Side-chain replacements in a minibinder against an IS110 family transposase

The target is an IS110 family transposase, or possibly one domain of it.

Target sequence: MSIKYSVGLDVASKKIDICMSVIDCNQKVTVVASTSFPNTLKGFQSMDEWIVKKKKLQEIPLVMCMEATGVYHENCALYFSEKKYAVSIILPNKAKHYLISLGLKSKNDSIDAKGLSKMGAEQCLELWQPMGKLYYELRQYTRQYQNLQDQKTVINNQLHALENSMYMSEMMINQQKAIIELIEEQLKELEKLMKNLINSDQVLKQKVDNICKIKGIALLSVSTIIAETNGFELFKNYKQLVSYAGFDVVERESGTSVGKTKISKKGNSRIRRALFMPAFLAIKYKEKPLVDLYERTFAKHGIKMKSYVAVQKKLLVLIYHIWKKNELYNPDYKKDSPEMNSEAIQDNSLKSGFSELQNYEKKEDNETKDKKKEKIHSHCEVA

Starting 64-residue binder: MDEELKKLAKRLMDKFSLFQISYDEYEAEFQKNPKKGKLDKLYKKFNEFMKALDEFFEELEKRR

Predicted structure:
């Protein structure tokens, strides 16, 4: 007697592999069918029709299971959630560990649609609730900001080359400057949109303000991280978050000169990118728990980049902790954080962030003699 | 913020952007075929950024 259908989806950028399985009352899982569809709206519609055709027992439940792949699964998950399907999004390490523990896959194998369908058939997985429109819109803004910033960097390189060429063309220099000015205006518009969106929800505003009290973390950094994690809703603990961001892979690859480690998923590079400047600033502002971590890591490995990656990871875990504390106990704003200083400075990845940093320094300069710690400078410098 | 500090801040952000590009390039190439040349470029950009960061904070400390 069949008791549940399970549909596993292996979602890639252009294609979705799909496998339907059914489990019976004796716990036997049988594959019903498998195929592929494009990762497009028309592909989702065809997939829905395929599911209806292959699900012969209409009265038993069906669950859909897909792996969190950073970005590629989101449209598919939203489409089927709106169609009222029971959708579960599984973190990669959870699915891998489950299948390895049953002997169904080696630790080197990738997870495929069949494996996900088996996991969904055998387990009662938590159902995914779509994020509100707010986090989806925020992610659009942070991703567009990154795209425009990358374009600006390319054009600045071209402008620098033109200005230093032996046969300088003022007309071409002016063309590139005009493009840069347009991009800068668009970046300012995106900053305003992100700020307005965050300020439109008082709970979200309070959570973001609390995180921004960490010196070196500004609105753009926080906005990127919460948008890319959907407000951390996928994670039961910080270890799942660290794996999703890919810090275990990045630590093994950055700065190593000894033997290769096993390559796994890279995680969400947008999260790692957002944490670079905060990590560098945390050391410059002498945040003691982070400086201590930097110094221990540098003493152990002798590699500055590896130390900064460790600081990035610690910052991400701290951000997660602050976010979850506010979620659990409501408006009693946090009262104990041994790893946090009370004064916040903004991330200077934005022009306005540097202006606010300068204003902060002018107001508070006479309080901290410890900002002259040469020990920190000796650990931060390579040349 | 005076003009010297604004100049240092702009240079810092430009060097940071170049570092981020080189880091993304390193990660992409490491997945295909790790090469010493890409790591050398990454550390060159990292060192240039770190120098700009030190200069900015040295100027900040002069203004305290």
């Amino acid at each position: 007697m069949s008791i549940k259908y399970s549909v596993g989806l292996d979602v890639a950028s252009k294609k979705i592999d799909i496998c339907m399985s059914v489990i019976d009352c004796n716990q036997k899982v049988t594959v019903v069918a498998s195929t592929s569809f494009p990762n497009t709206l028309k592909g989702f519609q065809s997939m829905d029709e395929w599911i209806v055709k292959k699900k012969k027992l209409q009265e038993i439940p069906l669950v859909m299971c897909m792996e969190a792949t950073g970005v590629y699964h989101e449209n598919c998950a939203l489409y089927f959630s709106e169609k009222k399907y029971a959708v579960s999004i599984i973190l990669p390490n959870k699915a891998k560990h489950y299948l390895i523990s049953l002997g169904l896959k080696s630790k080197n194998d990738s997870i495929d649609a069949k494996g996900l369908s088996k996991m969904g058939a055998e387990q009662c997985l938590e159902l995914w609730q779509p994020m509100g429109k707010l986090y989806y819109e925020l992610r659009q803004y942070t991703r567009q900001y990154q795209n425009l910033q990358d374009q600006k960097t390319v054009i600045n390189n071209q402008l620098h080359a033109l200005e230093n060429s032996m046969y300088m063309s003022e007309m071409m220099i002016n063309q590139q400057k005009a493009i840069i000015e347009l991009i800068e205006e668009q970046l300012k518009e995106l900053e305003k949109l992100m700020k307005n969106l965050i300020n439109s929800d008082q709970v979200l505003k309070q959570k973001v303000d609390n995180i921004c009290k960490i010196k070196g973390i500004a609105l753009l950094s926080v906005s990127t991280i919460i948008a890319e994690t959907n407000g951390f809703e996928l994670f039961k603990n910080y270890k799942q978050l660290v794996s999703y961001a890919g810090f275990d892979v990045v630590e093994r690859e950055s700065g190593t000169s000894v033997g290769k480690t096993k390559i796994s998923k890279k995680g969400n590079s947008r999260i790692r990118r957002a944490l670079f400047m905060p990590a560098f600033l945390a050391i410059k502002y002498k945040e003691k728990p982070l400086v201590d971590l930097y110094e221990r890591t540098f003493a152990k490995h002798g590699i500055k980049m590896k130390s900064y990656v460790a600081v990035q990871k610690k910052l991400l875990v701290l951000i997660y902790h602050i976010w979850k504390k506010n979620e659990l106990y409501n408006p009693d704003y946090k009262k104990d954080s041994p790893e946090m200083n009370s004064e916040a400075i903004q991330d200077n990845s934005l022009k306005s962030g540097f202006s606010e940093l300068q204003n902060y320094e002018k107001k508070e300069d006479n309080e901290t003699k410890d900002k002259k710690k040469e020990k920190i400078h000796s650990h931060c410098e390579v040349a | 913020m005076d003009e010297e500090l604004k100049k240092l801040a702009k240079r810092l952000m430009d060097k940071f952007s170049l570092f981020q590009i080189s880091y993304d390039e390193y990660e992409a190439e490491f997945q295909k075929n790790p090469k010493k040349g890409k790591l050398d470029k990454l550390y060159k950009k990292f060192n240039e950024f770190m120098k700009a960061l030190d200069e900015f904070f040295e100027e900040l400390e002069k203004r305290r």

All structures and binding effects reported here come from prediction, and none has been measured.

The first candidate is M1S, at the binder's N-terminus, where Met1 has no lasting contact with the target. Predicted binding stays level, and the starting design remains the parent. Ser1 is equally detached, which probably explains the indifference, although the pose shifts and binder Gln31 meets target Lys265.

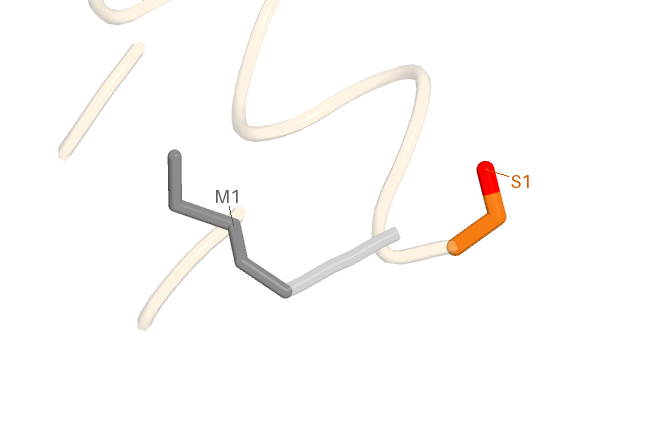
M1S, with the old binder overlaid on the new pose, the old side chain gray and the new one orange; target residues, blue in these close-ups, are too distant to appear. Only one of the repeated predictions is pictured each time, with dashes for its possible hydrogen bonds; the text follows the consensus of the predictions, so the two can differ.

E27D shortens Glu27, which forms a salt bridge from the binder's first helix to target Arg272. The replacement is predicted to be strongly affinity-enhancing and becomes the parent. Asp27 keeps the salt bridge in a shifted pose. A shorter, less flexible acid may hold the arginine at lower entropic cost, but the contacts do not explain so large a gain.

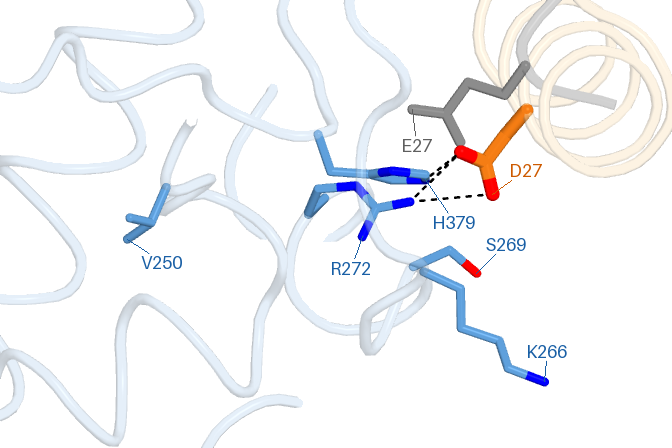
E27D with target Val250, Lys266, Ser269, Arg272 and His379.

L53Y replaces Leu53, which lies in the second helix against target Lys284. After this change, the binder likely binds much more loosely, and the parent is kept. No reliable pose emerges. Leucine can nestle against the hydrocarbon stem of a lysine, whereas a long, rigid phenol may not fit.

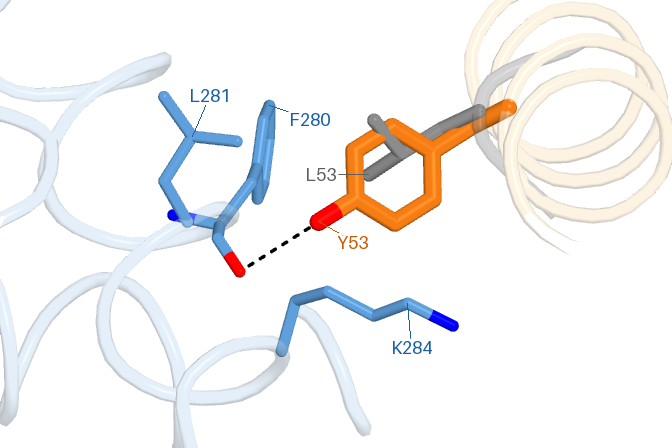
L53Y with target Phe280, Leu281 and Lys284.

F19L removes a first-helix ring that touches target Phe276, Phe280 and Met305. The parent is predicted to remain by far the better binder. The candidate cannot be placed with confidence, suggesting that hydrophobicity alone is insufficient and that this patch needs the ring's size or flat shape.

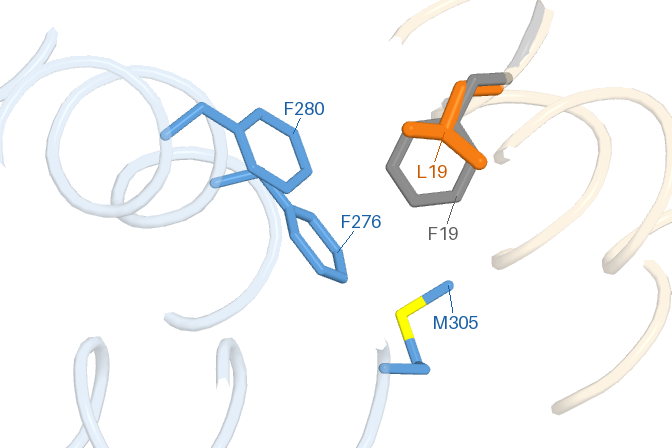
F19L overlaid on the parent's pose, with target Phe276, Phe280 and Met305.

L18R introduces a charge in the first helix, where Leu18 rests on target Thr153. Modelled binding holds about level, so the parent stays. Arg18 still touches Thr153 and adds a hydrogen bond to target Asn157, but the pose moves and binder Ser17 loses Thr153. Gain and loss may cancel on this polar surface.

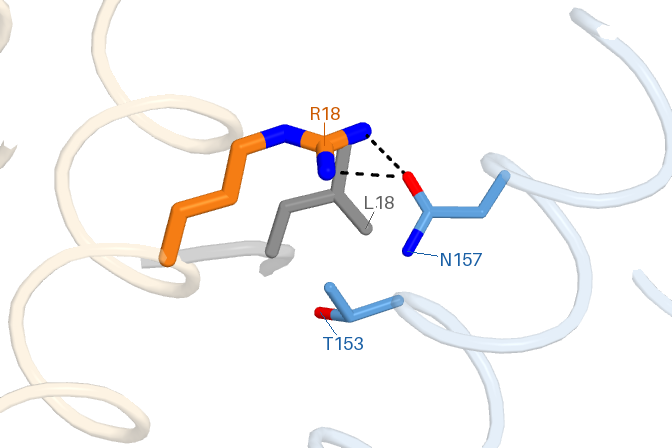
L18R with target Thr153 and Asn157.

R64K exchanges the binder's C-terminal arginine, which has no persistent target contact, for lysine. The prediction is affinity-neutral, and the replacement is not retained. In a shifted pose, Lys64 only grazes target Lys372 and Lys373, so an exchange that preserves the charge probably matters little.

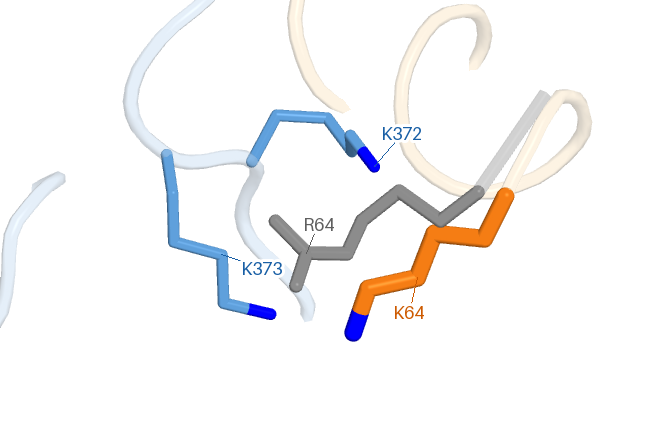
R64K, with the old binder overlaid on the new pose, beside target Lys372 and Lys373.

F19R returns to the binder ring that contacts target Phe276, Phe280 and Met305. With arginine there, the binder likely binds far more weakly, and Phe19 stays. The complex has no dependable pose. Burying a charge among nonpolar groups is costly, but since leucine fares badly too, loss of the aromatic ring is the likelier shared cause.

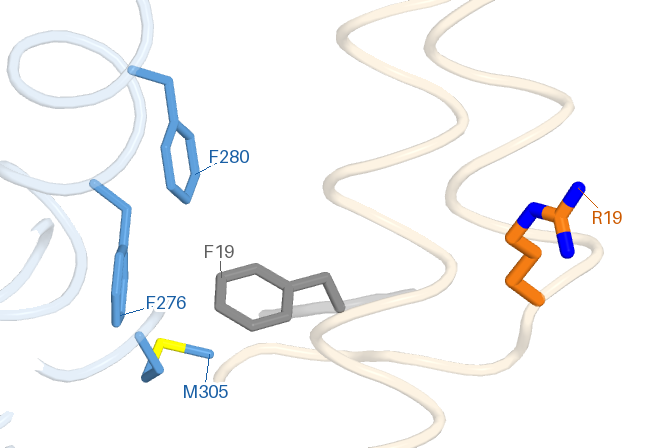
F19R overlaid on the parent's pose, with target Phe276, Phe280 and Met305.

F49W enlarges Phe49, which faces target Met277 and Phe280 from the second helix. The parent is expected to outperform this candidate by a wide margin and is kept. The binding arrangement becomes uncertain, perhaps because the indole needs more room than the site offers.

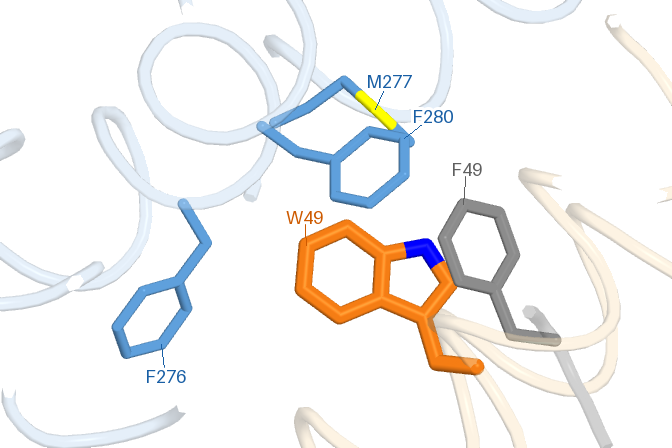
F49W with target Phe276, Met277 and Phe280.

F16L replaces the first-helix ring lying against target Phe276, Met277 and Phe280. Predicted binding drops sharply, leaving the parent in place. No trustworthy pose is found. Leucine probably cannot cover this aromatic and methionine surface as a phenyl ring does.

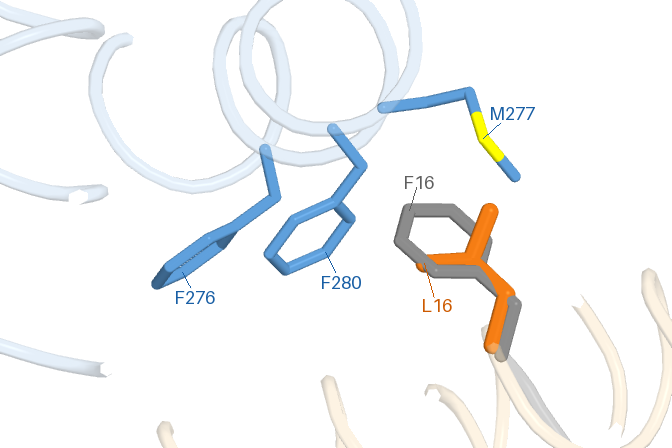
F16L overlaid on the parent's pose, with target Phe276, Met277 and Phe280.

F46Y adds a hydroxyl to Phe46, a second-helix residue surrounded by target Phe280, Lys304, Met305 and Tyr308. It is computed to be strongly affinity-reducing and is dropped. Tyr46 loses Lys304 while keeping its other neighbors, and the pose shifts. Binder Gln20 loses its hydrogen bond to the target Arg273 backbone, and binder Ile21 and Met50 part from target Asp150 and Tyr308, respectively. The hydroxyl seems to find no room in a snug pocket, unseating both helices.

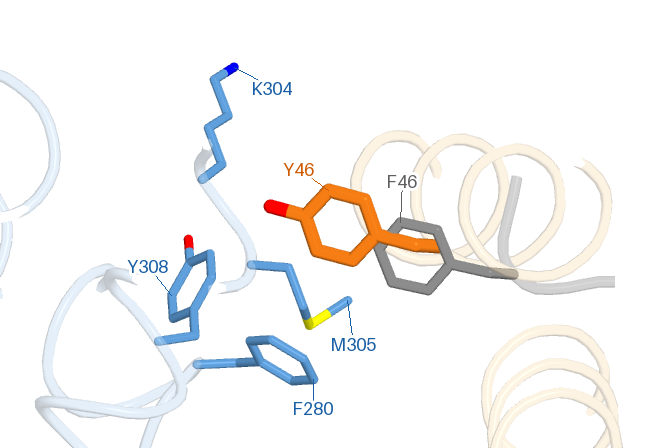
F46Y with target Phe280, Lys304, Met305 and Tyr308.

Y23M replaces first-helix Tyr23, which hydrogen-bonds to target Arg272 and leans on target Phe276. The resulting binder likely binds much less tightly, so the parent stands. Its position on the target is unresolved. Methionine offers neither the hydroxyl nor the ring, and either loss could be responsible.

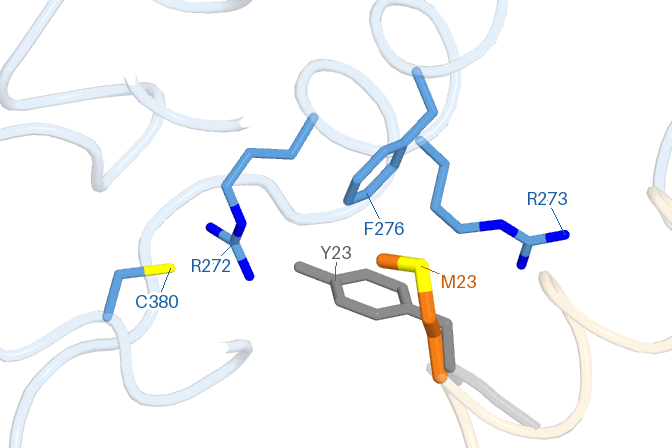
Y23M with target Arg272, Arg273, Phe276 and Cys380.

D24A trims first-helix Asp24, which lies against target Arg273 in a salt bridge and sits near the like charge of target Asp150. This candidate is predicted to outperform the parent and takes its place. Ala24 only brushes Arg273, but in the adjusted pose binder Gln20 gains a further hydrogen bond to that arginine, and binder Tyr43 reaches target Ile303. Relief of repulsion from Asp150, together with these contacts, plausibly outweighs the lost salt bridge.

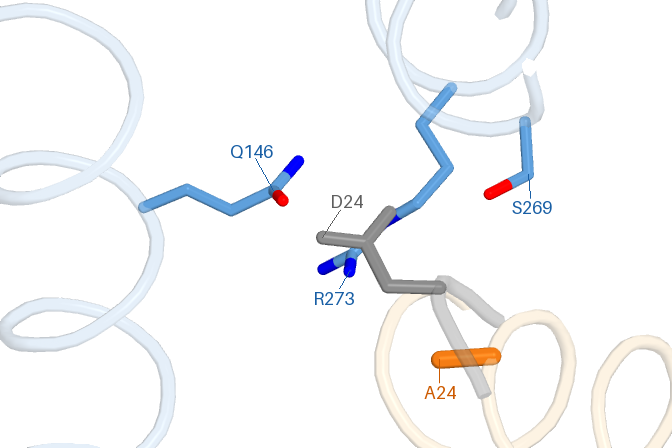
D24A with target Gln146, Ser269 and Arg273.

D2S/K38A/F49V changes the binder's loop residues Asp2 and Lys38, neither in sustained contact with the target, along with Phe49, which touches target Met277 and Phe280. Predicted binding rises, and all three replacements are carried forward. Ser2 and Ala38 remain clear of the target, while Val49 keeps only Phe280. As the pose shifts, binder Phe30 meets target Lys262 and binder Phe19 loses target Phe280. Given the tryptophan result, position 49 may be short of space, but the gain cannot be assigned to any single replacement.

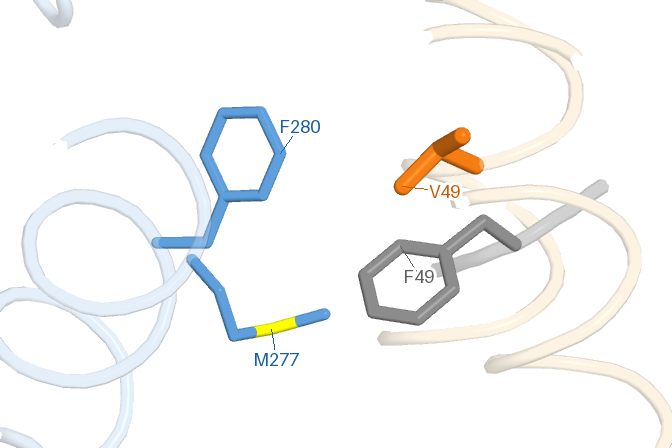
F49V with target Met277 and Phe280.

The best design overall is D2S/D24A/E27D/K38A/F49V, which is predicted to bind far better than the starting binder and has a confidently modelled interface.

Final sequence: MSEELKKLAKRLMDKFSLFQISYAEYDAEFQKNPKKGALDKLYKKFNEVMKALDEFFEELEKRR

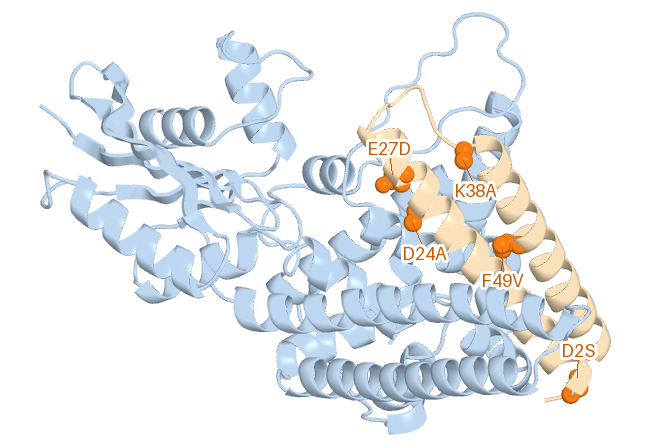
The final complex, with the target pale blue, the binder pale orange and the side chains that differ from the start as orange spheres.

The predictions favor a binder that covers the nonpolar surface of target Phe276, Met277, Phe280 and Met305 with closely fitted rings: phenylalanine at binder positions 16, 19 and 46, and tyrosine at 23, where it also hydrogen-bonds to target Arg272. They disfavor giving up the rings at 16, 19 or 23, and adding bulk at 46, 49 or 53. Leucine suits position 53, and valine is accommodated at 49.

On the polar side, the predictions favor aspartate over glutamate at binder position 27, paired with target Arg272. At 24 they prefer a small neutral side chain to an acid near target Asp150, with binder Gln20 supplying hydrogen bonds to target Arg273. Position 18 accepts leucine or arginine, and the replacements tried at the two terminal residues make little predicted difference.